# A nanobody interface with a bacterial DUF736 protein

The target is a bacterial DUF736 domain-containing protein: MANIGTFTAQNNGFTGTVRTLTLNVKARFIPCDKSSEHAPDFRIQTLGGYDIGAAWQKISQAERPYLSVTLDDPSFPATLYARLIEEENGKHQLIWSRSKPSA

The starting binder is a nanobody (VHH): DVQLVESGGGLVQPGGSLRLSCAASGFPLSDYTMGWFRQAPGKEREFIGTILGYNILTWYAVSEKGRFTISRDNSKNTLYLQMNSLRPEDTAVYYCARLTPYSSDDGKNYWGQGTLVTVSS

Predicted structure:
């Protein structure tokens, strides 16, 4: 698992940076109206409005909220799976895993 | 020591409104992410919504969106849940919680004792 971003809660979403060896972009989690139970709770866009991913609100077995995140783009060799989790001091970190995330 | 005491529960008619309070002691409410949960008879405890620490951002379970509002008053160290358009299926014990950061060593939330809300049909 790796930390690929740091985000701060702003208004109704989150703003931060996604950084990997090939990515270094500022991004926003923007609330969506759900059209179905499987629809994402947030759309993730770069600051220019380009869609790069989506997020779903989840509750862990320890009854703590987190976001399940996918990032994808035609330039990626594969979808990036991550979780947005709260760390101490109110900051949120985007934690990547190679496989589908587990709680 | 950390204490959370819920109050404001009671009997309310369908379509009515109720505001729950959660008095916090032992910590400054503003520094922690807080949540509301409920447990109806025979069901697992259900997440309602959260308000982030160091911020005013709230988010809610989809089923409660638009009817319930979380707020806090830092001067009174008190968390609130405003519930509108109540239905019989909202009958439950309501809990406030201090949500432990995912990376915390402790790993457990802190819970109040709960307050009963009954919505009579």
């Amino acid at each position: 698992m790796a930390n690929i971003g740091t985000f701060t809660a702003q208004n109704n979403g989150f703003t931060g940076t996604v950084r990997t060896l090939t990515l270094n972009v500022k991004a926003r989690f923007i609330p969506c109206d759900k059209s179905s139970e499987h629809a994402p709770d947030f759309r993730i866009q770069t600051l220019g409005g380009y869609d790069i991913g989506a997020a779903w609100q989840k509750i862990s077995q320890a009854e703590r909220p987190y976001l399940s995140v996918t990032l994808d783009d035609p330039s990626f060799p594969a979808t990036l799976y991550a979780r947005l989790i709260e760390e101490e001091n109110g900051k949120h970190q985007l934690i990547w895993s190679r496989s589908k995330p587990s709680a | 020591d950390v204490q959370l005491v819920e109050s404001g529960g009671g009997l309310v008619q369908p379509g009515g409104s109720l505001r729950l309070s959660c008095a916090a002691s032992g910590f400054p409410l503003s520094d922690y992410t807080m949540g509301w949960f409920r447990q109806a008879p025979g069901k697992e405890r259900e997440f309602i919504g959260t308000i982030l620490g160091y911020n005013i951002l709230t988010w809610y379970a989809v089923s409660e969106k638009g009817r319930f509002t979380i707020s806090r008053d830092n001067s009174k160290n008190t968390l609130y849940l405003q519930m509108n358009s109540l239905r019989p299926e909202d009958t439950a014990v309501y809990y406030c919680a201090r949500l432990t950061p995912y990376s915390s060593d402790d790993g457990k939330n802190y819970w109040g004792q709960g307050t009963l809300v009954t919505v009579s049909s």

The site is built mostly from target strands. It includes hydrophobic residues (target Phe14, Phe42, Ile59, Pro65 and Leu67), a charged pair (target Glu63 and Arg64) and an acidic run (target Glu86 to Glu88). Loops contribute target Asn11, Asn12, Asn89 and Gly90. The nanobody meets this surface with all three CDRs and part of its framework.

None of these binders has been made or assayed, so every structure and outcome is a computed prediction. Each trial mutates the template, meaning the best design so far. Numbering is sequential along each chain and follows no antibody scheme. Residues belong to the binder unless marked as the target's.

## CDR2 and the target's Glu86–Gly90 edge

Trial 1 makes p.Leu57Asp in CDR2, where the leucine rests against target Asn12 and Phe14. The mutation is predicted to diminish binding and is not kept. Asp57 only grazes target Ala9, and Leu52 also loses target Phe14. A short, charged side chain is probably a poor cover for that aromatic ring.

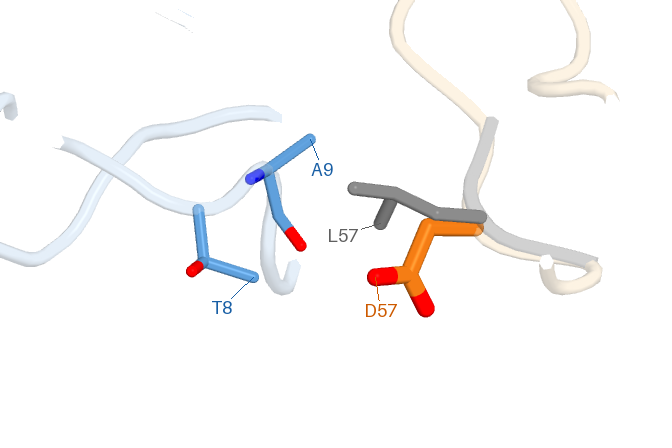
The p.Leu57Asp site with target Thr8 and Ala9, the old binder laid onto the new pose; in close-ups the old side chain is gray, the new one orange and target residues blue. Each close-up shows one of several predicted models, with close polar atoms joined by dashes; the discussion ignores those that don't recur across predictions.

Trial 2 combines p.Trp59Thr and p.Asn109Trp. Trp59 lies across target Gln57, Pro65 and Leu67, while Asn109 in CDR3 hydrogen-bonds to the backbone of target Glu63. The calculation strongly disfavors the pair, and it cannot place the variant reliably. Removing a broad ring at one position or adding one at the other could be responsible.

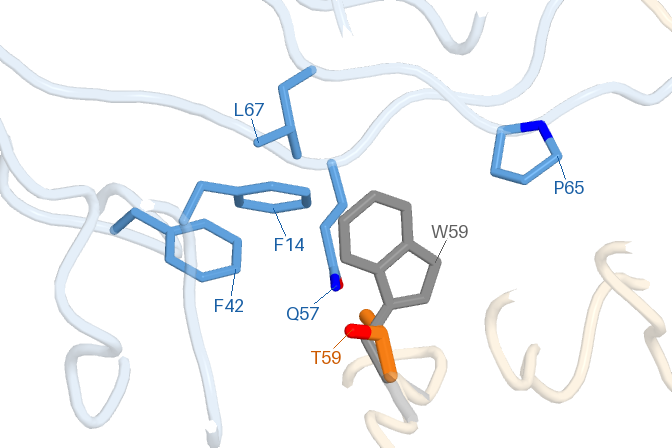
The p.Trp59Thr site with target Phe14, Phe42, Gln57, Pro65 and Leu67, the variant laid onto the earlier design's pose.

In trial 3, p.Pro101Gln replaces a CDR3 proline that touches target Glu87 and Glu88 and hydrogen-bonds through its backbone to target Arg64. Predicted binding is about the same, so the template keeps proline. Gln101 preserves those contacts and adds a hydrogen bond to the backbone of target Glu87. That gain may be offset by the loss of proline's rigidity.

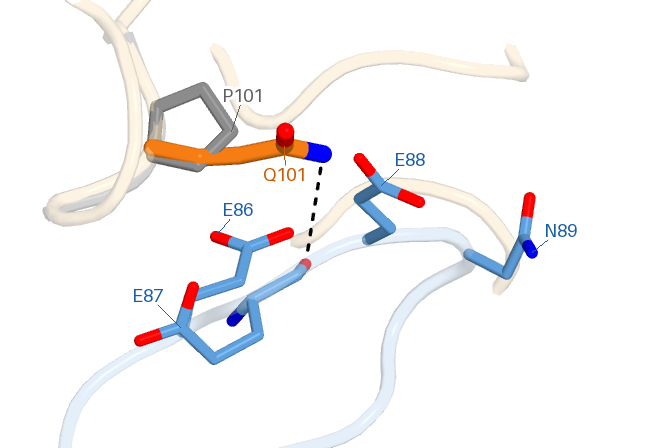
The p.Pro101Gln site with target Glu86, Glu87, Glu88 and Asn89.

Trial 4, p.Tyr54Gln, changes a CDR2 tyrosine that leans on target Asn89 and Gly90. The calculation has no clear preference, and Tyr54 stays. Gln54 just brushes target Asn89. Leu52 and Asn55 lose some packing while Thr33 and Phe47 gain some, so the changes may roughly cancel.

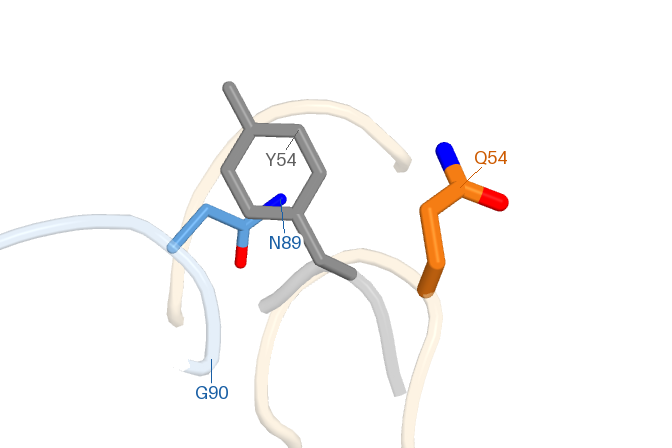
The p.Tyr54Gln site with target Asn89 and Gly90.

Trial 5 pairs p.Thr33His with p.Leu57Thr. Thr33 in CDR1 hydrogen-bonds to target Glu86, and Leu57 covers target Asn12 and Phe14. Together the mutations are predicted to destabilize the complex severely. No dependable binding geometry emerges. Histidine may crowd the space near target Glu86, or threonine may cover target Phe14 poorly, but the trial cannot separate these effects.

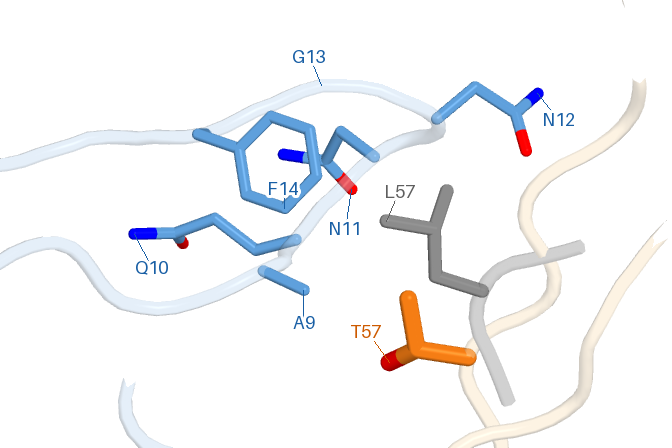
The p.Leu57Thr site with target Ala9 through Phe14.

Trial 6 applies p.Leu57Lys to the same leucine over target Asn12 and Phe14. It is disfavored by the calculation, leaving the starting design as the template. Lys57 lies against target Asn11 instead, and Asn55 loses its packing against target Ala9. Since either charge gives up target Phe14, the position probably needs a hydrophobic side chain.

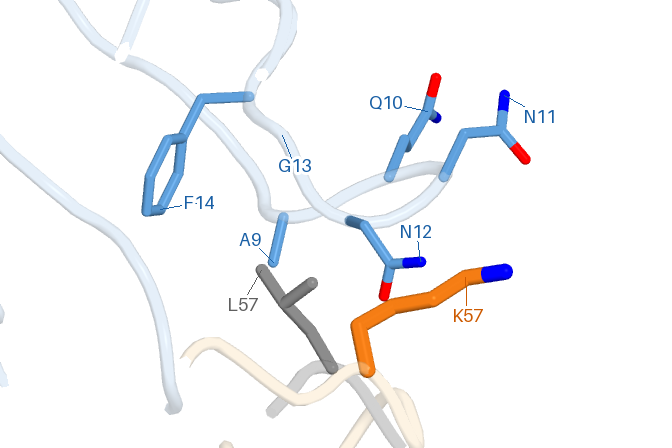
The p.Leu57Lys site with target Ala9 through Phe14.

## CDR3 at target Arg64

Trial 7 makes p.Asn109Asp, changing the amide that hydrogen-bonds to the backbone of target Glu63. The mutation is predicted to stabilize the complex and enters the template. Asp109 forms a salt bridge with target Arg64, and this charge pairing, obtained with almost no change in size, is the likely benefit.

Other contacts shift too. Thr33 and Leu52 reach target Pro65 as Leu99 leaves it, and Asn55 hydrogen-bonds to the backbone of target Gly13. Tyr102 loses its backbone pairing with target Glu86, and Trp111 parts from target Glu63.

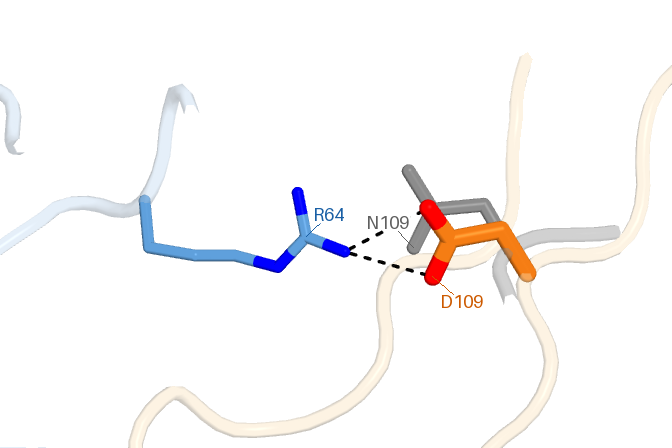
The p.Asn109Asp site with target Arg64, the old binder laid onto the new pose.

In trial 8, p.Leu99Val shortens a side chain that now sits against target Arg64. It is predicted to diminish binding sharply, and leucine stays. Val99 still touches that arginine, so the contacts do not explain the result. Valine's branching close to the backbone might disturb the shape of CDR3.

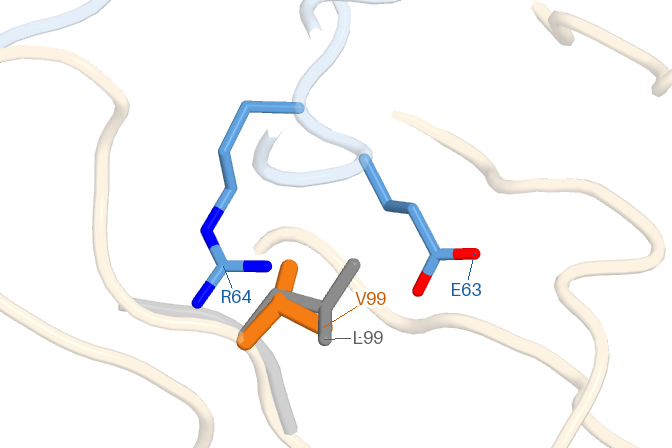
The p.Leu99Val site with target Glu63 and Arg64.

## The large side chains of CDR2

Trial 9 introduces p.Tyr54Leu at the tyrosine beside target Asn89 and Gly90. The variant is strongly disfavored by the calculation, and its position on the target is uncertain. Glutamine is tolerated here, so losing the ring seems an insufficient explanation. This loop may prefer a partner with a polar tip, although the two trials use different templates.

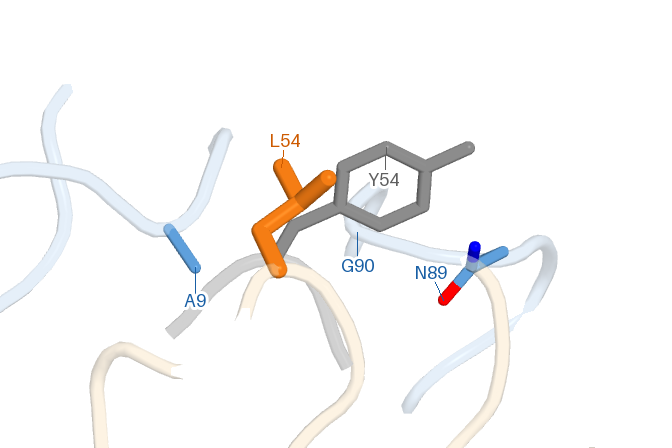
The p.Tyr54Leu site with target Ala9, Asn89 and Gly90.

Trial 10 makes p.Leu57Lys on the Asp109 template, where the leucine contacts target Phe42 as well as Asn12 and Phe14. The mutation is predicted to destabilize the complex greatly, with no trustworthy arrangement of the chains. Leucine's added aromatic partner may explain why a charge costs more here than in trial 6.

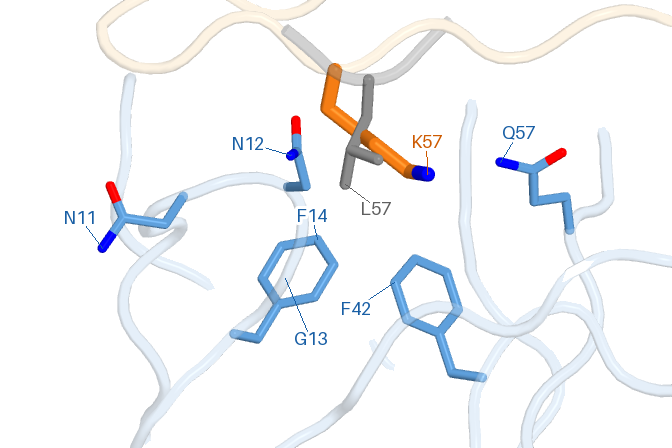
The p.Leu57Lys site with target Asn11 through Phe14, Phe42 and Gln57.

Trial 11 is p.Trp59Glu. In this template the tryptophan spans target Gln57, Lys58, Ile59, Pro65 and Leu67, and hydrogen-bonds to the backbones of target Lys58 and Tyr66. The calculation heavily disfavors the change and finds no convincing placement. Glutamate probably cannot fill the indole's space, and burying its charge would be costly. The template retains its original CDR2.

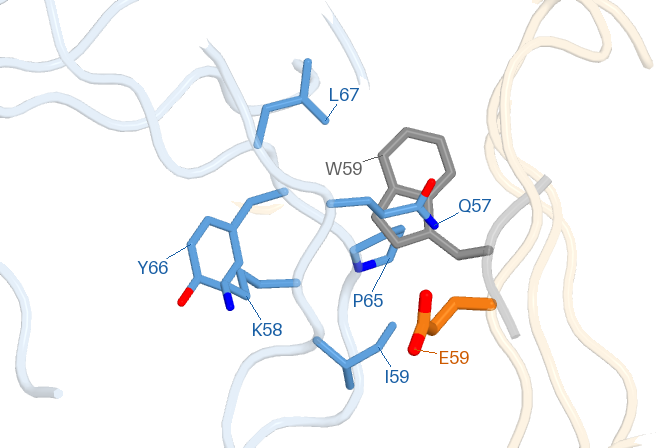
The p.Trp59Glu site with target Gln57, Lys58, Ile59, Pro65, Tyr66 and Leu67.

## CDR3 along the acidic strand

In trial 12, p.Ser103Gly removes the side chain of a serine that hydrogen-bonds to the backbone of target Glu86 through both its hydroxyl and its own backbone. Predicted binding is essentially unchanged, and serine remains. Gly103 keeps the backbone pairing, which suggests that the hydroxyl is dispensable.

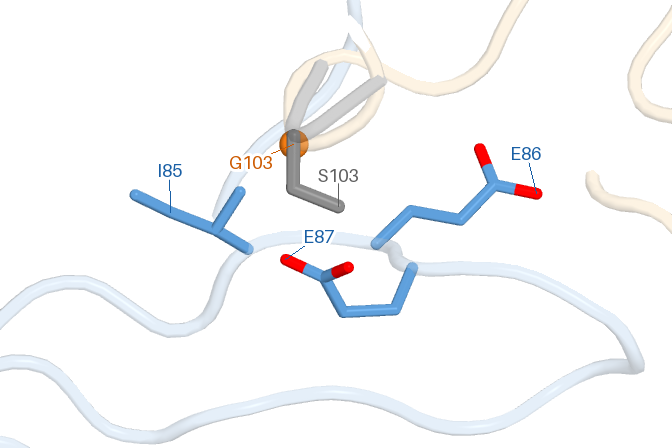
The p.Ser103Gly site with target Ile85, Glu86 and Glu87.

Trial 13 makes p.Ser104Asn at a serine with no consistent target contact. This is predicted to boost binding, and Asn104 joins Asp109 in the template. The asparagine hydrogen-bonds to target Glu88, plausibly because it reaches farther than serine. Meanwhile Asn55 gains a hydrogen bond to the backbone of target Asn11, and Ile56 loses contact with that residue.

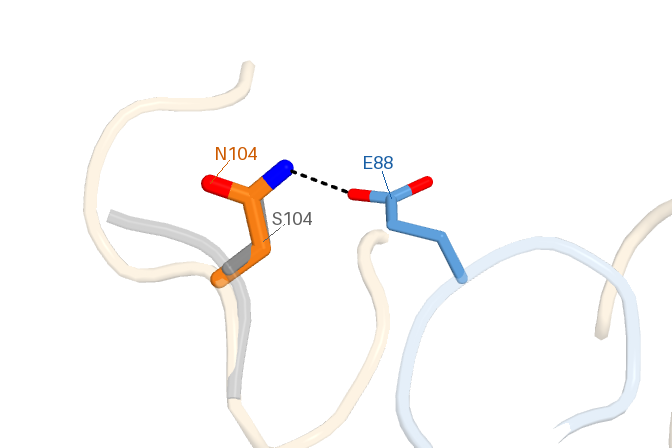
The p.Ser104Asn site with target Glu88.

## Around target Arg64, Phe14 and Glu86

Trial 14 combines p.Thr100Ala and p.Asp109Asn. Both old residues engage target Arg64, Thr100 through backbone and side-chain hydrogen bonds and Asp109 through its salt bridge. The pair is predicted to destabilize the complex and is dropped. Ala100 scarcely meets the arginine, and Asn109 bonds to the backbone of target Ala62. A looser hold on target Arg64 is the likely cost, even though Arg45 gains a salt bridge to target Glu63. This trial alone cannot assign the loss to either mutation.

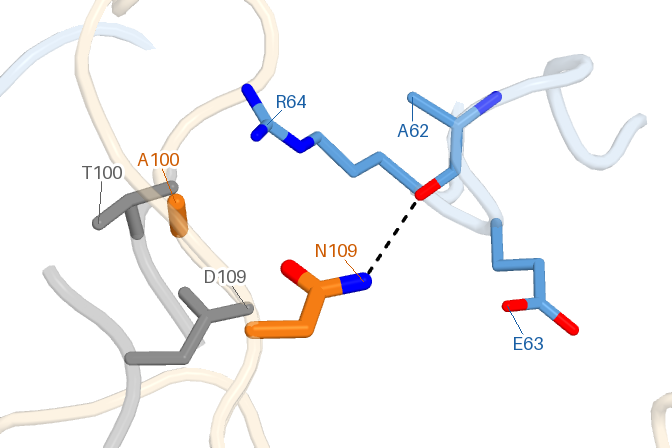
The p.Asp109Asn and p.Thr100Ala sites with target Ala62, Glu63 and Arg64.

Trial 15 combines p.Ile56Asp and p.Thr100Ala. Ile56 in CDR2 touches target Asn12, and Thr100 hydrogen-bonds to target Arg64. The calculation favors the pair, and both mutations pass into the template. Asp56 has no lasting target contact, while Ala100 keeps only the backbone hydrogen bond to the arginine. These contacts do not explain the gain, and neither mutation can take sole credit. Aspartate may simply suit an exposed position better than isoleucine.

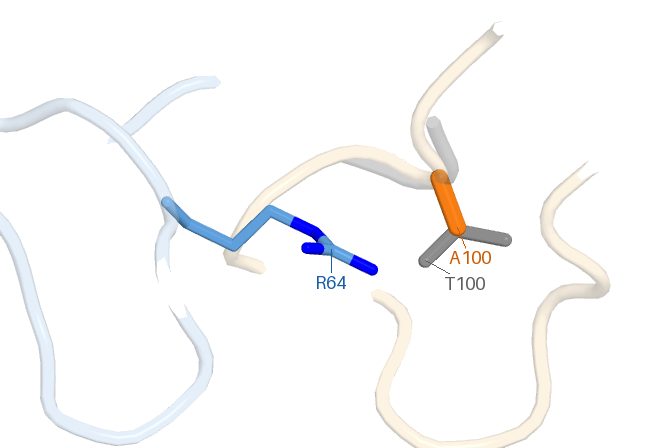
The p.Thr100Ala site with target Arg64.

Trial 16 applies p.Asp109Asn alone to the salt-bridge partner of target Arg64. It is predicted to diminish binding, so Asp109 stays. Asn109 again bonds to the backbone of target Ala62, while Phe47 loses target Glu63 and Leu57 loses target Phe42. Together with trial 7, this points to the negative charge as the useful feature.

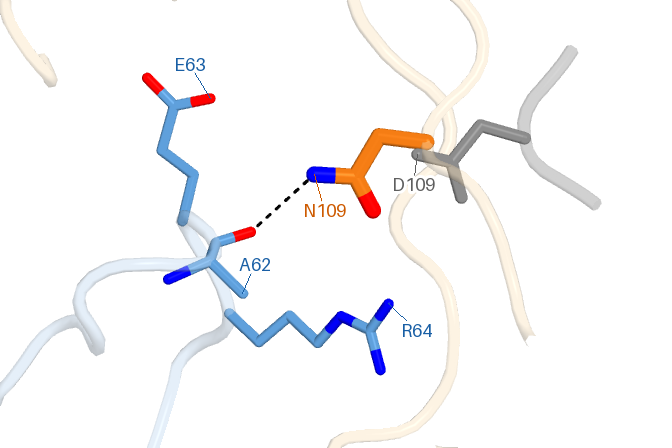
The p.Asp109Asn site with target Ala62, Glu63 and Arg64.

In trial 17, p.Leu52Met replaces a CDR2 leucine that rests on target Phe14. The calculation is about neutral, and the template is unchanged. Met52 keeps that contact and extends to target Pro65 and His92. The cost of ordering a more flexible side chain may cancel the extra packing.

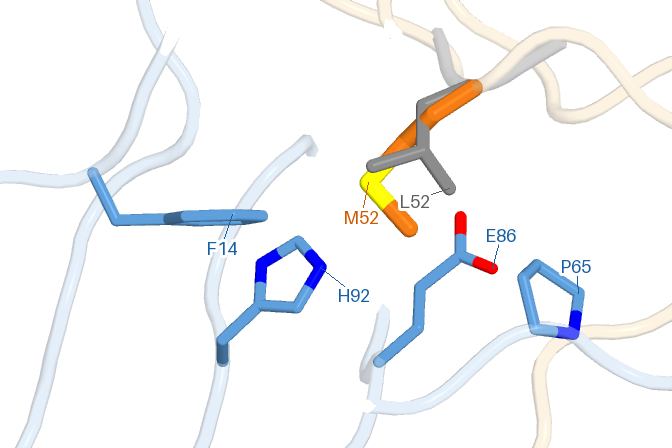
The p.Leu52Met site with target Phe14, Pro65, Glu86 and His92.

Trial 18 makes p.Ser103Asp at the serine paired with the backbone of target Glu86. The mutation is predicted to destabilize the complex and is not kept. Asp103 loses the pairing and only skims target Ala62, and Phe37 leaves target Glu63. Because glycine is tolerated, repulsion from the target's acidic run or added bulk is a likelier cause than the missing hydroxyl.

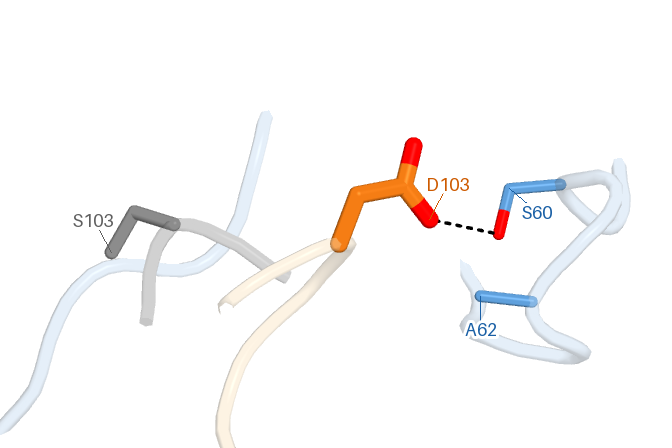
The p.Ser103Asp site with target Ser60 and Ala62, the old binder laid onto the new pose.

## The whole interface

The best design overall comes from trial 15 and carries p.Ile56Asp, p.Thr100Ala, p.Ser104Asn and p.Asn109Asp. The calculation strongly favors it over the start and models its interface with confidence.

Its sequence is: DVQLVESGGGLVQPGGSLRLSCAASGFPLSDYTMGWFRQAPGKEREFIGTILGYNDLTWYAVSEKGRFTISRDNSKNTLYLQMNSLRPEDTAVYYCARLAPYSNDDGKDYWGQGTLVTVSS

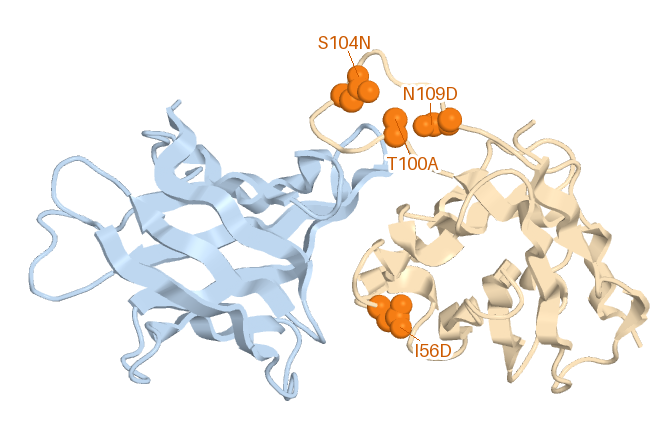
The final complex, with the target pale blue, the binder pale orange and the side chains that differ from the start as orange spheres.

## What this target wants from a binder

The predictions favor hydrophobic cover from CDR2. Trp59 supplies a broad ring over target Ile59, Pro65 and Leu67, and Leu57 covers target Phe14 and Phe42. Position 52 accepts leucine or methionine. Position 54, by the target's Asn89 loop, accepts tyrosine or, on the starting design, glutamine.

In CDR3, they favor surrounding target Arg64 with a carboxylate at 109, leucine at 99 and a backbone hydrogen bond from 100. A small, uncharged residue at 103 preserves backbone pairing with target Glu86. Asparagine is favored at 104, although its bond to target Glu88 is not among the final design's contacts. Asp56 and Ala100 are supported only as a pair. Thr33, Phe37, Phe47, Asn55 and Tyr102 also contact the target, but no trial isolates their contributions.

The predictions argue against a charge at 57, glutamate at 59, aspartate at 103, leucine at 54, valine at 99 and a return to asparagine at 109. Within the interface, they favor added negative charge where it meets target Arg64 and disfavor it against the hydrophobic patch or the acidic strand.